# Tuning a nanobody against a methyltransferase domain-containing protein

The starting design was a 112-residue nanobody that sat across a helix and neighboring loops of a methyltransferase domain-containing protein. All structures and binding changes here were computed, not measured in the lab.

Target sequence: MLVDTSSRSNAAELMDNFDLKGEILIDALNKIAKINQLLGGNQITIKGIKELIKNHKFNGPLKIADLGCGNGDMLRKVKAFALKQGLSVELTGIDANPFTIEQAKKQSAGDPDIRYKTIDIFEQTEQADEYDVILCTLTLHHFKDHEILLLLHRLHQQSHLGIVINDLHRSKIAYYLFKVICFLFQLNEMSRQDGLTSILRGFKRKDLELFSVKLGIKTYLIKWKWAFRYQWIIRTYEQR

Starting nanobody: EVQLVESGGGLVQAGGSLRLSCVASGITISKRVLAWYRQPPGNERDWVATIGQNLILYADSVKGRFTVSRDNAKNTLYLQMNSLEPEDTATYYCWDSRKKIWGQGTLVTVSS

Predicted starting complex, target first:
Amino acid sequence: MLVDTSSRSNAAELMDNFDLKGEILIDALNKIAKINQLLGGNQITIKGIKELIKNHKFNGPLKIADLGCGNGDMLRKVKAFALKQGLSVELTGIDANPFTIEQAKKQSAGDPDIRYKTIDIFEQTEQADEYDVILCTLTLHHFKDHEILLLLHRLHQQSHLGIVINDLHRSKIAYYLFKVICFLFQLNEMSRQDGLTSILRGFKRKDLELFSVKLGIKTYLIKWKWAFRYQWIIRTYEQR
Amino acid sequence: EVQLVESGGGLVQAGGSLRLSCVASGITISKRVLAWYRQPPGNERDWVATIGQNLILYADSVKGRFTVSRDNAKNTLYLQMNSLEPEDTATYYCWDSRKKIWGQGTLVTVSS
């Protein structure tokens, strides 16, 4: 029988365990980064940044945070983009897993423009940092709908230009295609199960539109992108 | 060790009120996103309400009737349920978003 994609799955992922450690976590992080790169997923986020910053002048470095930063691959790609564009940037990676943050620091060592913080987004932040752009790549699907609403409400308040979301399309085709990819690339059982669960926790366009309505977000763009992604650009400034 | 213990459930007539408590240990609730869920008999767990740092969310079915709050001194989350209806009959659970853990639940039965 075909897998059910009518609503978002509530199934737990192994990587939802913030206490994960060791080679299993390192392997999962590296494979996720490689799959994202091979499918062109980083460009979805970068094009979203370009959309938010066009027609703006900056008197100082552009402040960008990556929520759920993993090993920092997205931020290193953003740095490379910024160098090509002649943009001054301050990049902050945020993740709740301290082992993950340690790996990100190692892989970004020596870059003074990239910083990392271990922050659990579900605990109070007394001094809320503000950013120009907040990135959320392959991160929202880890949360339940009500948690997403709380998170986006907070991120909307913390961003001056907007939020770029790049996440999974919940699709039967994507689910079965990912099974084929797991066979071809010999992904371990953890990565296979988490990848399938992630697709089932992904989004349809109507889910993202409903979140926008519930949060009163009026200025946004939702685009489907290959391979089985939604790009969701939320503007947090008033255009004149 | 993080533990969540619900209490305050019972039998109540339709139109009545009940206050549920969720006592937390191993965490400081003022820093956490916490939620109430309910599981009607024979059904899956349904989200009821969430309390975060700066925002409280309610499911449409309970908005205006239920109020979530917390007492930081007692490290306790509350769910005040008013104007109860038979459809509110369920086992009510407390949920911690960080640790992904549930309490044991407390049964609420609303008689017509």

Numbering is sequential along each chain, with no antibody scheme applied. The nanobody's Val33, Leu55 and Leu57 covered a hydrophobic patch formed by target Phe122, Leu149 and Leu150, while its Tyr37, Trp47 and Thr50 surrounded target His146. In CDR3, Trp95 and Ser97 hydrogen-bonded to target Glu147, and Arg98 formed salt bridges with target Asp120 and Glu123. Every replacement below was in the nanobody.

## Candidate 1

Ser30→Tyr in CDR1 came with Gln53→Phe in CDR2. Ser30 had grazed target Gln124, while Gln53 had rested against it and hydrogen-bonded to the backbone of target Thr125.

Predicted binding was far better than that of the starting design, and this became the current lead. Tyr30 stayed peripheral, but Phe53 lay against target Phe122, Gln124, Leu150 and Arg154. An aromatic ring covering the hydrophobic patch was the likely explanation, although neither replacement was tested alone.

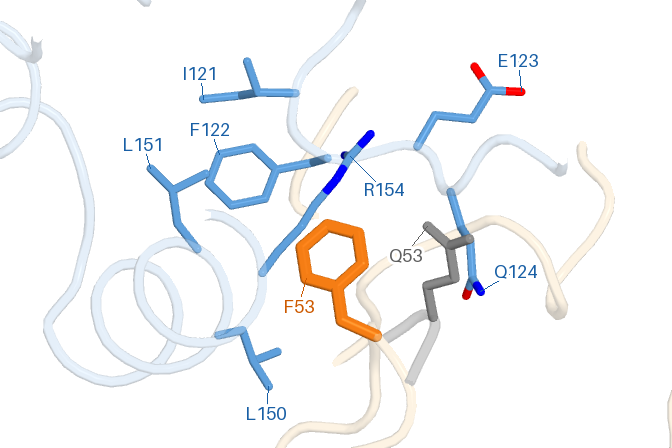
Gln53→Phe, with the old side chain in gray, the new one in orange, and target residues including Phe122, Leu150 and Arg154 in blue. In every panel, a dashed line is a polar contact in that particular model; some don't hold up in repeat predictions, and the text doesn't count them.

## Candidate 2

This candidate combined Ala35→Ile, Ile51→Ser, Leu57→His and Arg98→Tyr. Ala35 and Ile51 had brushed target His146 and Leu150, respectively. Leu57 had covered those residues and Leu149, and Arg98 had paired with target Asp120 and Glu123.

Once these replacements were made, the modelled interaction was severely undermined, and no reliable pose emerged. Losing hydrophobic side chains or a positive charge could each have contributed.

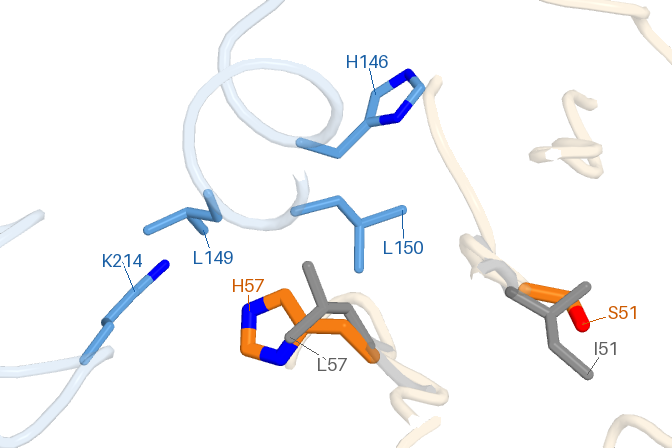
Leu57→His and Ile51→Ser, overlaid on the earlier pose, near target His146, Leu149 and Leu150.

## Candidate 3

Tyr30→Val and Phe53→Leu exchanged aromatic side chains for aliphatic ones. Tyr30 had skimmed target Gln124, whereas Phe53 had also reached target Phe122, Leu150 and Arg154.

Predicted affinity went down relative to the current lead. Val30 had no persistent contact, and Leu53 engaged only target Gln124, through packing and a backbone hydrogen bond. Leucine apparently could not span the patch as the ring had.

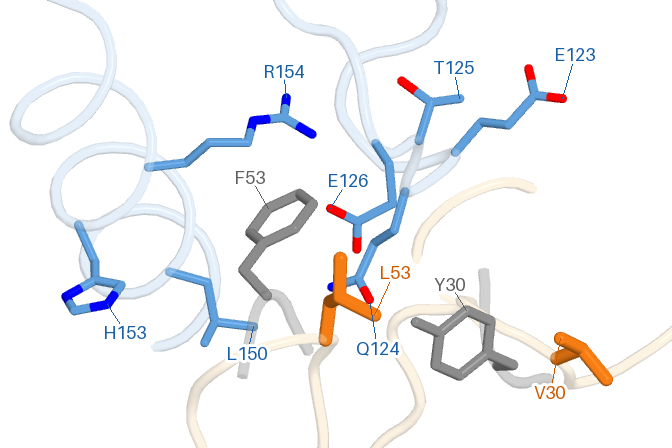
Phe53→Leu and Tyr30→Val, with target Gln124, Leu150 and Arg154.

## Candidate 4

Gly52→Ala added a methyl group in CDR2, where glycine had made glancing contact with target Leu150.

Computed binding suffered badly, and the nanobody could not be placed with confidence. The position may have lacked room for a side chain, or needed a backbone conformation that favors glycine.

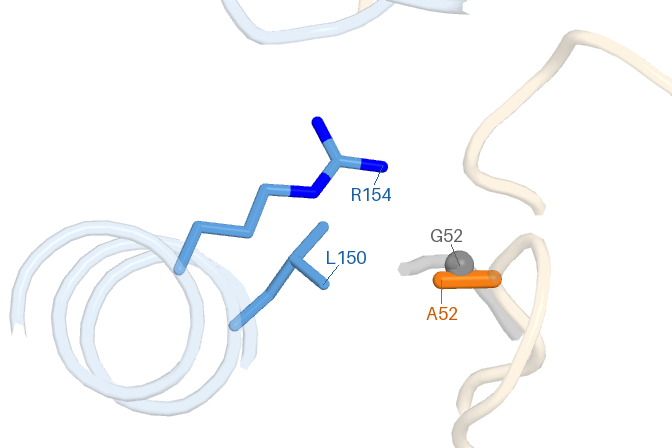
Gly52→Ala beside target Leu150 and Arg154.

## Candidate 5

Leu55→Ile in CDR2 was paired with Lys100→Arg in CDR3. Leu55 had leaned on target Leu150 and His153, and Lys100 had no regular partner.

Predicted binding was better than that of the current lead, so both were carried forward. Ile55 kept the same neighbors and Arg100 formed a salt bridge with target Glu147, though nanobody Leu57 slipped off target His146. The new charge pair plausibly helped, but a contribution from isoleucine could not be excluded.

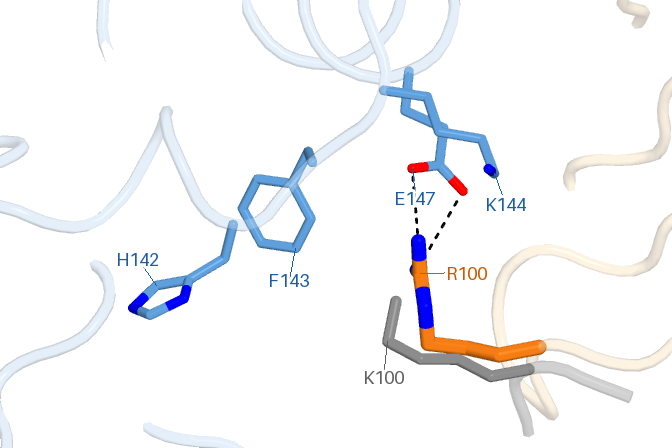
Lys100→Arg with target Phe143, Lys144 and Glu147.

## Candidate 6

Gly52→Ala was tried together with Arg98→Lys. Gly52 had lain at the edge of target Leu150, and Arg98 had bridged to target Asp120 and Glu123.

With these in place, the computed interaction was greatly weakened. Lys98 kept the salt bridges. Ala52 pressed on target Leu150, while nanobody Thr50 and Phe53 lost that residue and Phe53 also left target Phe122. Taken with candidate 4, this suggested that the methyl group pushed CDR2 off the patch.

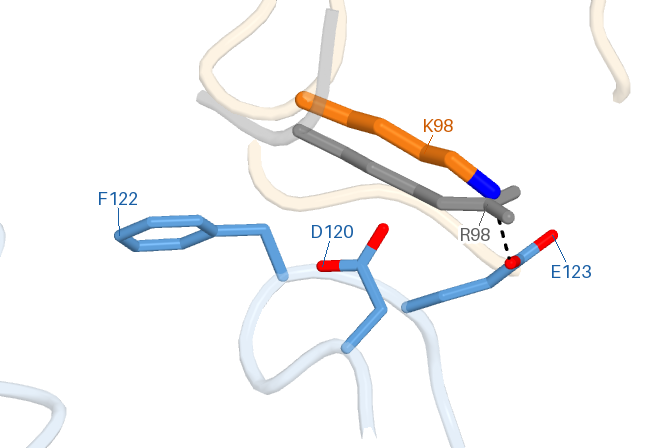
Arg98→Lys with target Asp120, Phe122 and Glu123.

## Candidate 7

Phe53→Gln and Arg100→Lys restored the starting residues at those positions. Phe53 had nestled among target Phe122, Gln124, Leu150, Leu151 and Arg154, and Arg100 had paired with target Glu147.

Expected affinity fell sharply, leaving no trustworthy pose. That fitted an important role for the ring, the arginine or both.

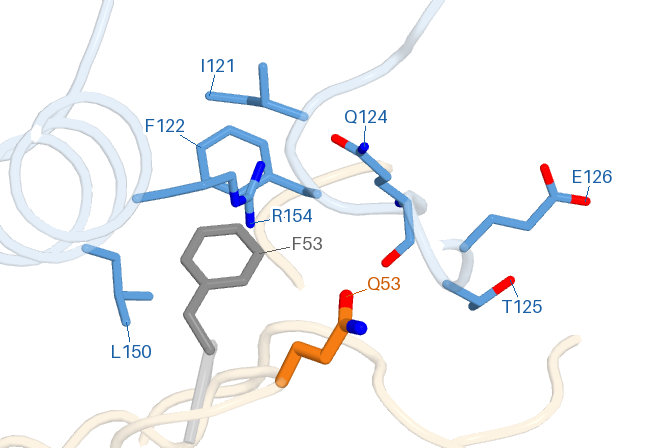
Phe53→Gln with target Phe122, Gln124, Leu150 and Arg154.

## Candidate 8

Ser97→Thr and Arg100→Tyr both changed CDR3 near target Glu147. Ser97 had hydrogen-bonded to it and touched target Phe122, while Arg100 had supplied a salt bridge.

Modelled binding suffered heavily. Thr97 kept serine's contacts, but Tyr100 merely grazed target Asp16. Nanobody Trp95 also lost its hydrogen bond to Glu147, and Tyr37 its packing against target His146. Removing the positive charge seemed the likelier cause, though it was not isolated.

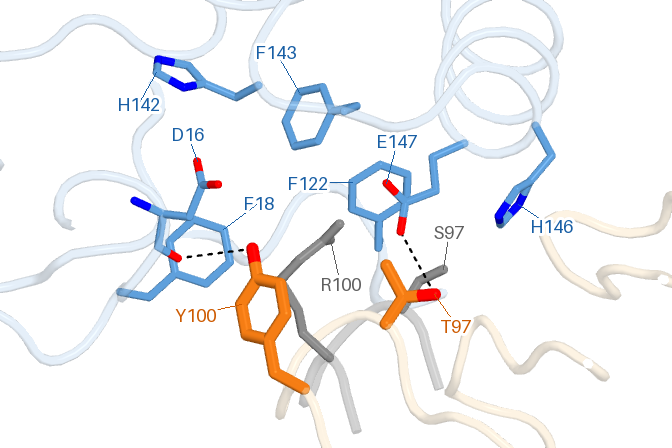
Ser97→Thr and Arg100→Tyr, with target Asp16, Phe122 and Glu147.

## Candidate 9

Thr50→Gln and Phe53→Ala both lay in CDR2. Thr50 had hydrogen-bonded to target His146 and touched Leu150, and Phe53 had covered the patch around target Phe122.

Predicted binding was far worse than that of the current lead, with no dependable pose. Alanine probably left the patch uncovered, and the longer glutamine may have fitted poorly beside His146.

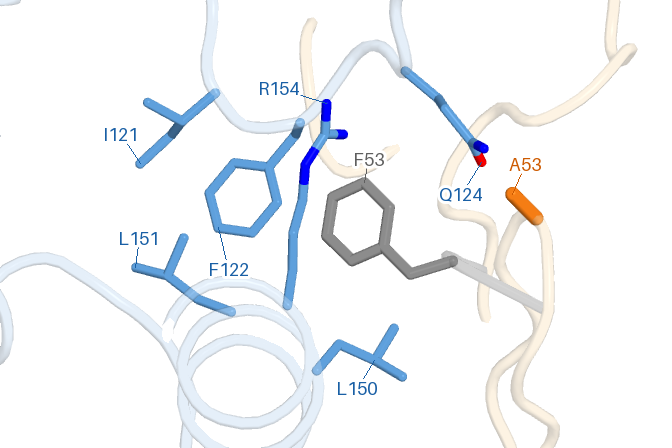
Phe53→Ala, overlaid on the earlier pose, with target Phe122, Leu150 and Arg154.

## Candidate 10

Ser97→Lys and Arg98→His shifted a positive charge along CDR3. Ser97 had contacted target Phe122 and Glu147, and Arg98 the acidic Asp120 and Glu123.

The modelled interaction was badly undermined, and the pose became uncertain. Histidine, short and mostly neutral, was probably a poor substitute for arginine, and lysine may not have suited the site beside Phe122.

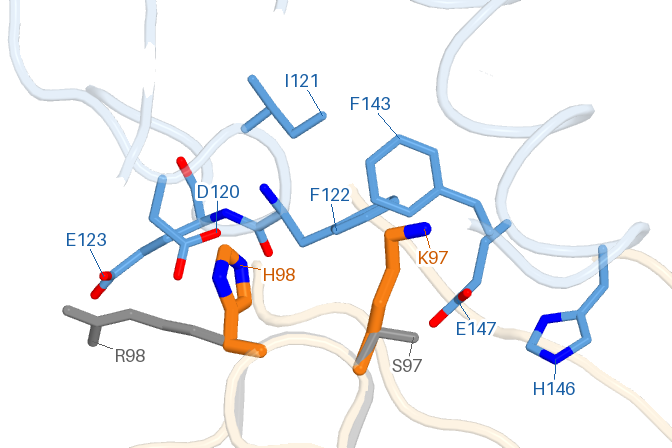
Ser97→Lys and Arg98→His, overlaid on the earlier pose, with target Asp120, Phe122, Glu123 and Glu147.

## Candidate 11

Val33→Tyr in CDR1 accompanied Phe53→Asn. Both old residues had rested on target Phe122 and Leu150.

Under these replacements, predicted affinity dropped steeply, and no convincing pose was found. A ring at position 33 apparently did not make up for the one removed at 53, and may itself have crowded the interface.

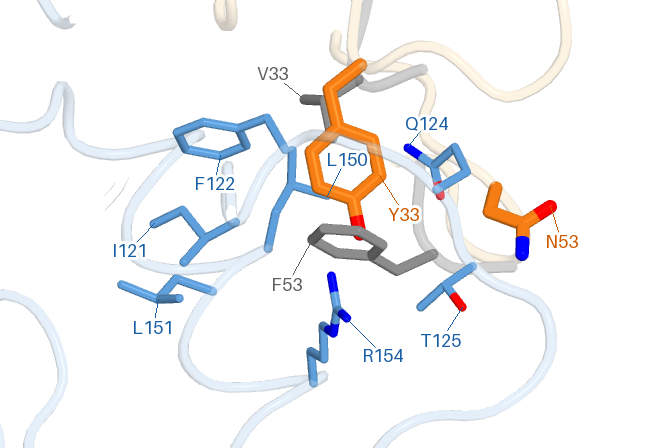
Phe53→Asn and Val33→Tyr, with target Phe122, Gln124 and Leu150.

## Candidate 12

Val33→Pro was made alone, where valine had contacted target Phe122 and Leu150.

Computed binding improved, making this the current lead. Pro33 sat against Phe122, which nanobody Arg98 now also reached, while Pro33 and Leu57 did not engage target Leu150. The contacts did not clearly explain the gain; proline may have held CDR1 in a favorable shape.

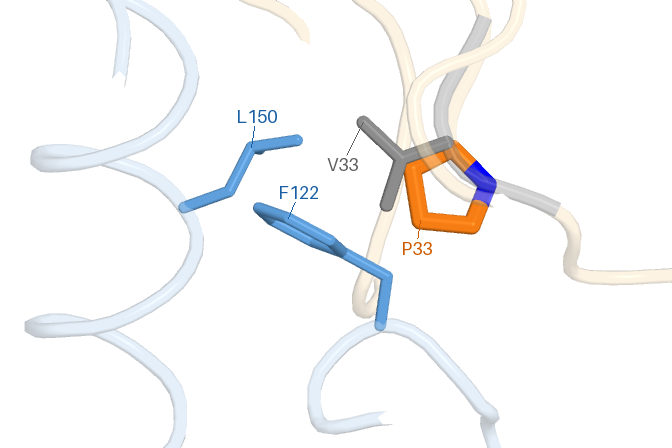
Val33→Pro beside target Phe122 and Leu150.

## Candidate 13

Leu57→Val shortened a CDR2 side chain that had leaned on target Leu149.

Predicted binding was worse than that of the current lead. Val57 touched target Leu149 and Leu150, and nanobody Lys31 traded packing against target Gln124 for a backbone hydrogen bond. However, nanobody Tyr37 lost its packing with target His146, and Trp95 its hydrogen bond to target Glu147. The shorter side chain may have shifted how the whole nanobody sat.

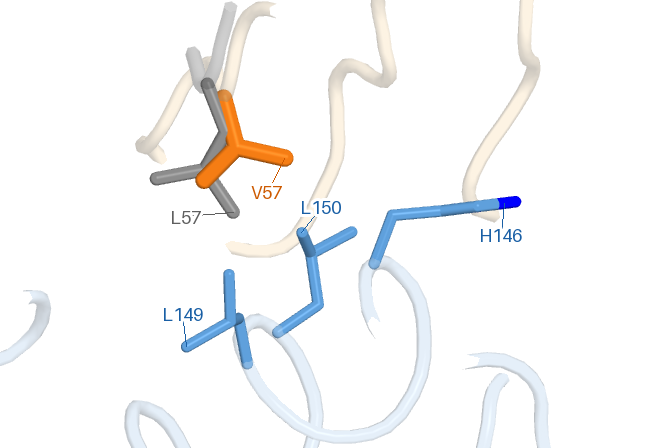
Leu57→Val with target His146, Leu149 and Leu150.

## Candidate 14

Pro33→Asp, Asn54→Gly, Leu57→Ser and Ser97→Gly came together. On the target, Pro33 had contacted Phe122, Asn54 had brushed Gln124, Leu57 had met Leu149, and Ser97 had touched Phe122 and Glu147.

Once they were made, the computed interaction was much weaker, with no reliable placement. Stripping nonpolar contacts and putting a negative charge near an already acidic loop were both plausible causes.

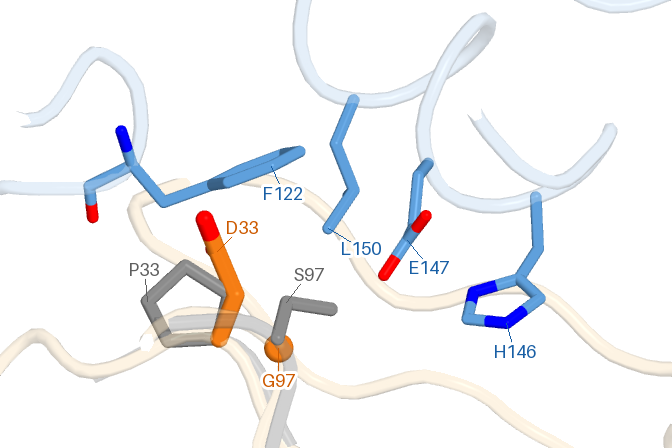
Pro33→Asp and Ser97→Gly, overlaid on the earlier pose, with target Phe122, Glu147 and Leu150.

## Candidate 15

Lys31→Arg and Arg98→Lys each preserved charge. Lys31, in CDR1, had touched target Gln124 and paired with Glu126. Arg98 had lain against target Phe122 while bridging to Asp120 and Glu123.

Expected affinity went down. Arg31 only skimmed Gln124, and Lys98 kept the Glu123 salt bridge but lost the one to Asp120, along with the Phe122 contact. Arginine's broad guanidinium group may have suited position 98 better, although the losses at 31 could also have mattered.

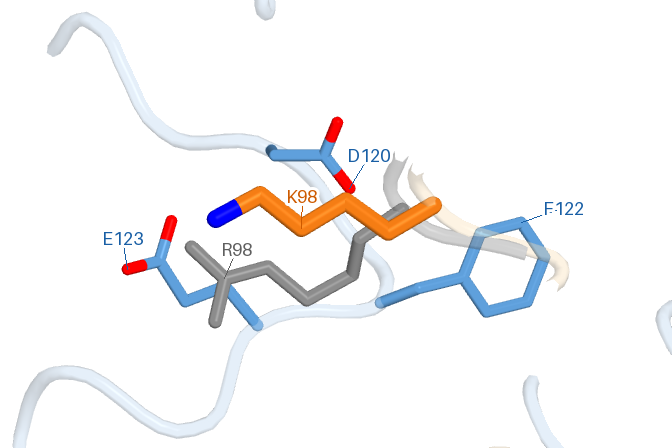
Arg98→Lys beside target Asp120, Phe122 and Glu123.

## Candidate 16

This candidate combined Tyr30→Ser, Lys31→Arg, Asn54→Gly and Ser97→Ile. Tyr30 and Asn54 had grazed target Glu126 and Gln124, respectively, and Lys31 had engaged both. Ser97 had touched target Phe122 and hydrogen-bonded to Glu147.

Predicted binding improved, and all four replacements were kept. Ile97 lay against Phe122 and Glu147 without the hydrogen bond. Arg31 hydrogen-bonded to the backbone of target Thr125 and, with nanobody Arg32, rested on target Gln124. Ser30 stayed marginal, Gly54 had no lasting contact, and nanobody Trp95 left target Lys144. More nonpolar surface against Phe122 may have helped, but no single replacement could be credited.

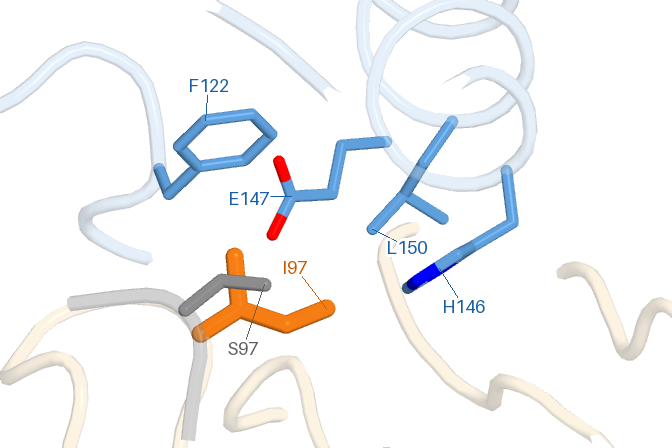
Ser97→Ile with target Phe122, His146, Glu147 and Leu150.

## What the predictions favored

Candidate 16 was the best design overall, with a confidently modelled interface and far better predicted binding than the start. It carried Lys31→Arg, Val33→Pro, Gln53→Phe, Asn54→Gly, Leu55→Ile, Ser97→Ile and Lys100→Arg.

Final nanobody: EVQLVESGGGLVQAGGSLRLSCVASGITISRRPLAWYRQPPGNERDWVATIGFGIILYADSVKGRFTVSRDNAKNTLYLQMNSLEPEDTATYYCWDIRKRIWGQGTLVTVSS

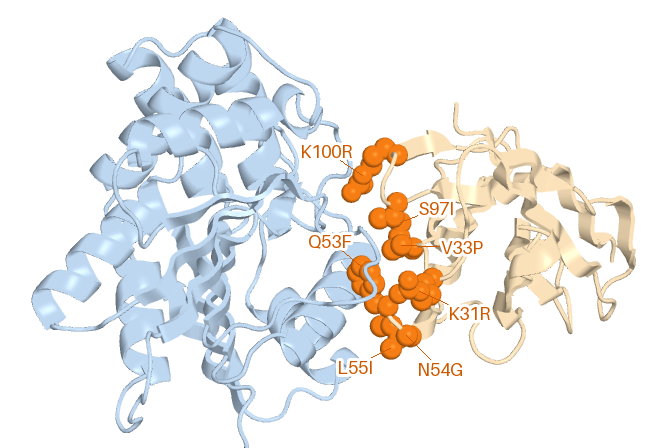
The final complex, with the target in pale blue, the nanobody in pale orange, and side chains that differ from the start as orange spheres.

The predictions favored a nonpolar center over target Phe122 and Leu150: phenylalanine at nanobody position 53, proline at 33 and isoleucine at 97, with Ile55 and Leu57 along the target helix. Around it, they favored arginine at 98 and 100, facing target Glu123 and Glu147. Nanobody Tyr37, Trp47 and Thr50 held target His146, Trp95 hydrogen-bonded to Glu147, and Arg31 and Arg32 lined target Gln124. Positions 30 and 54 made little direct contact.

The clearest things to avoid, each tested alone, were alanine in place of Gly52 and valine in place of Leu57. Every candidate that gave up Phe53, Arg98 or Arg100 was also predicted to bind worse, though always alongside other replacements. Even conservative swaps deserved caution, since matching charge or hydrophobicity did not guarantee the same fit.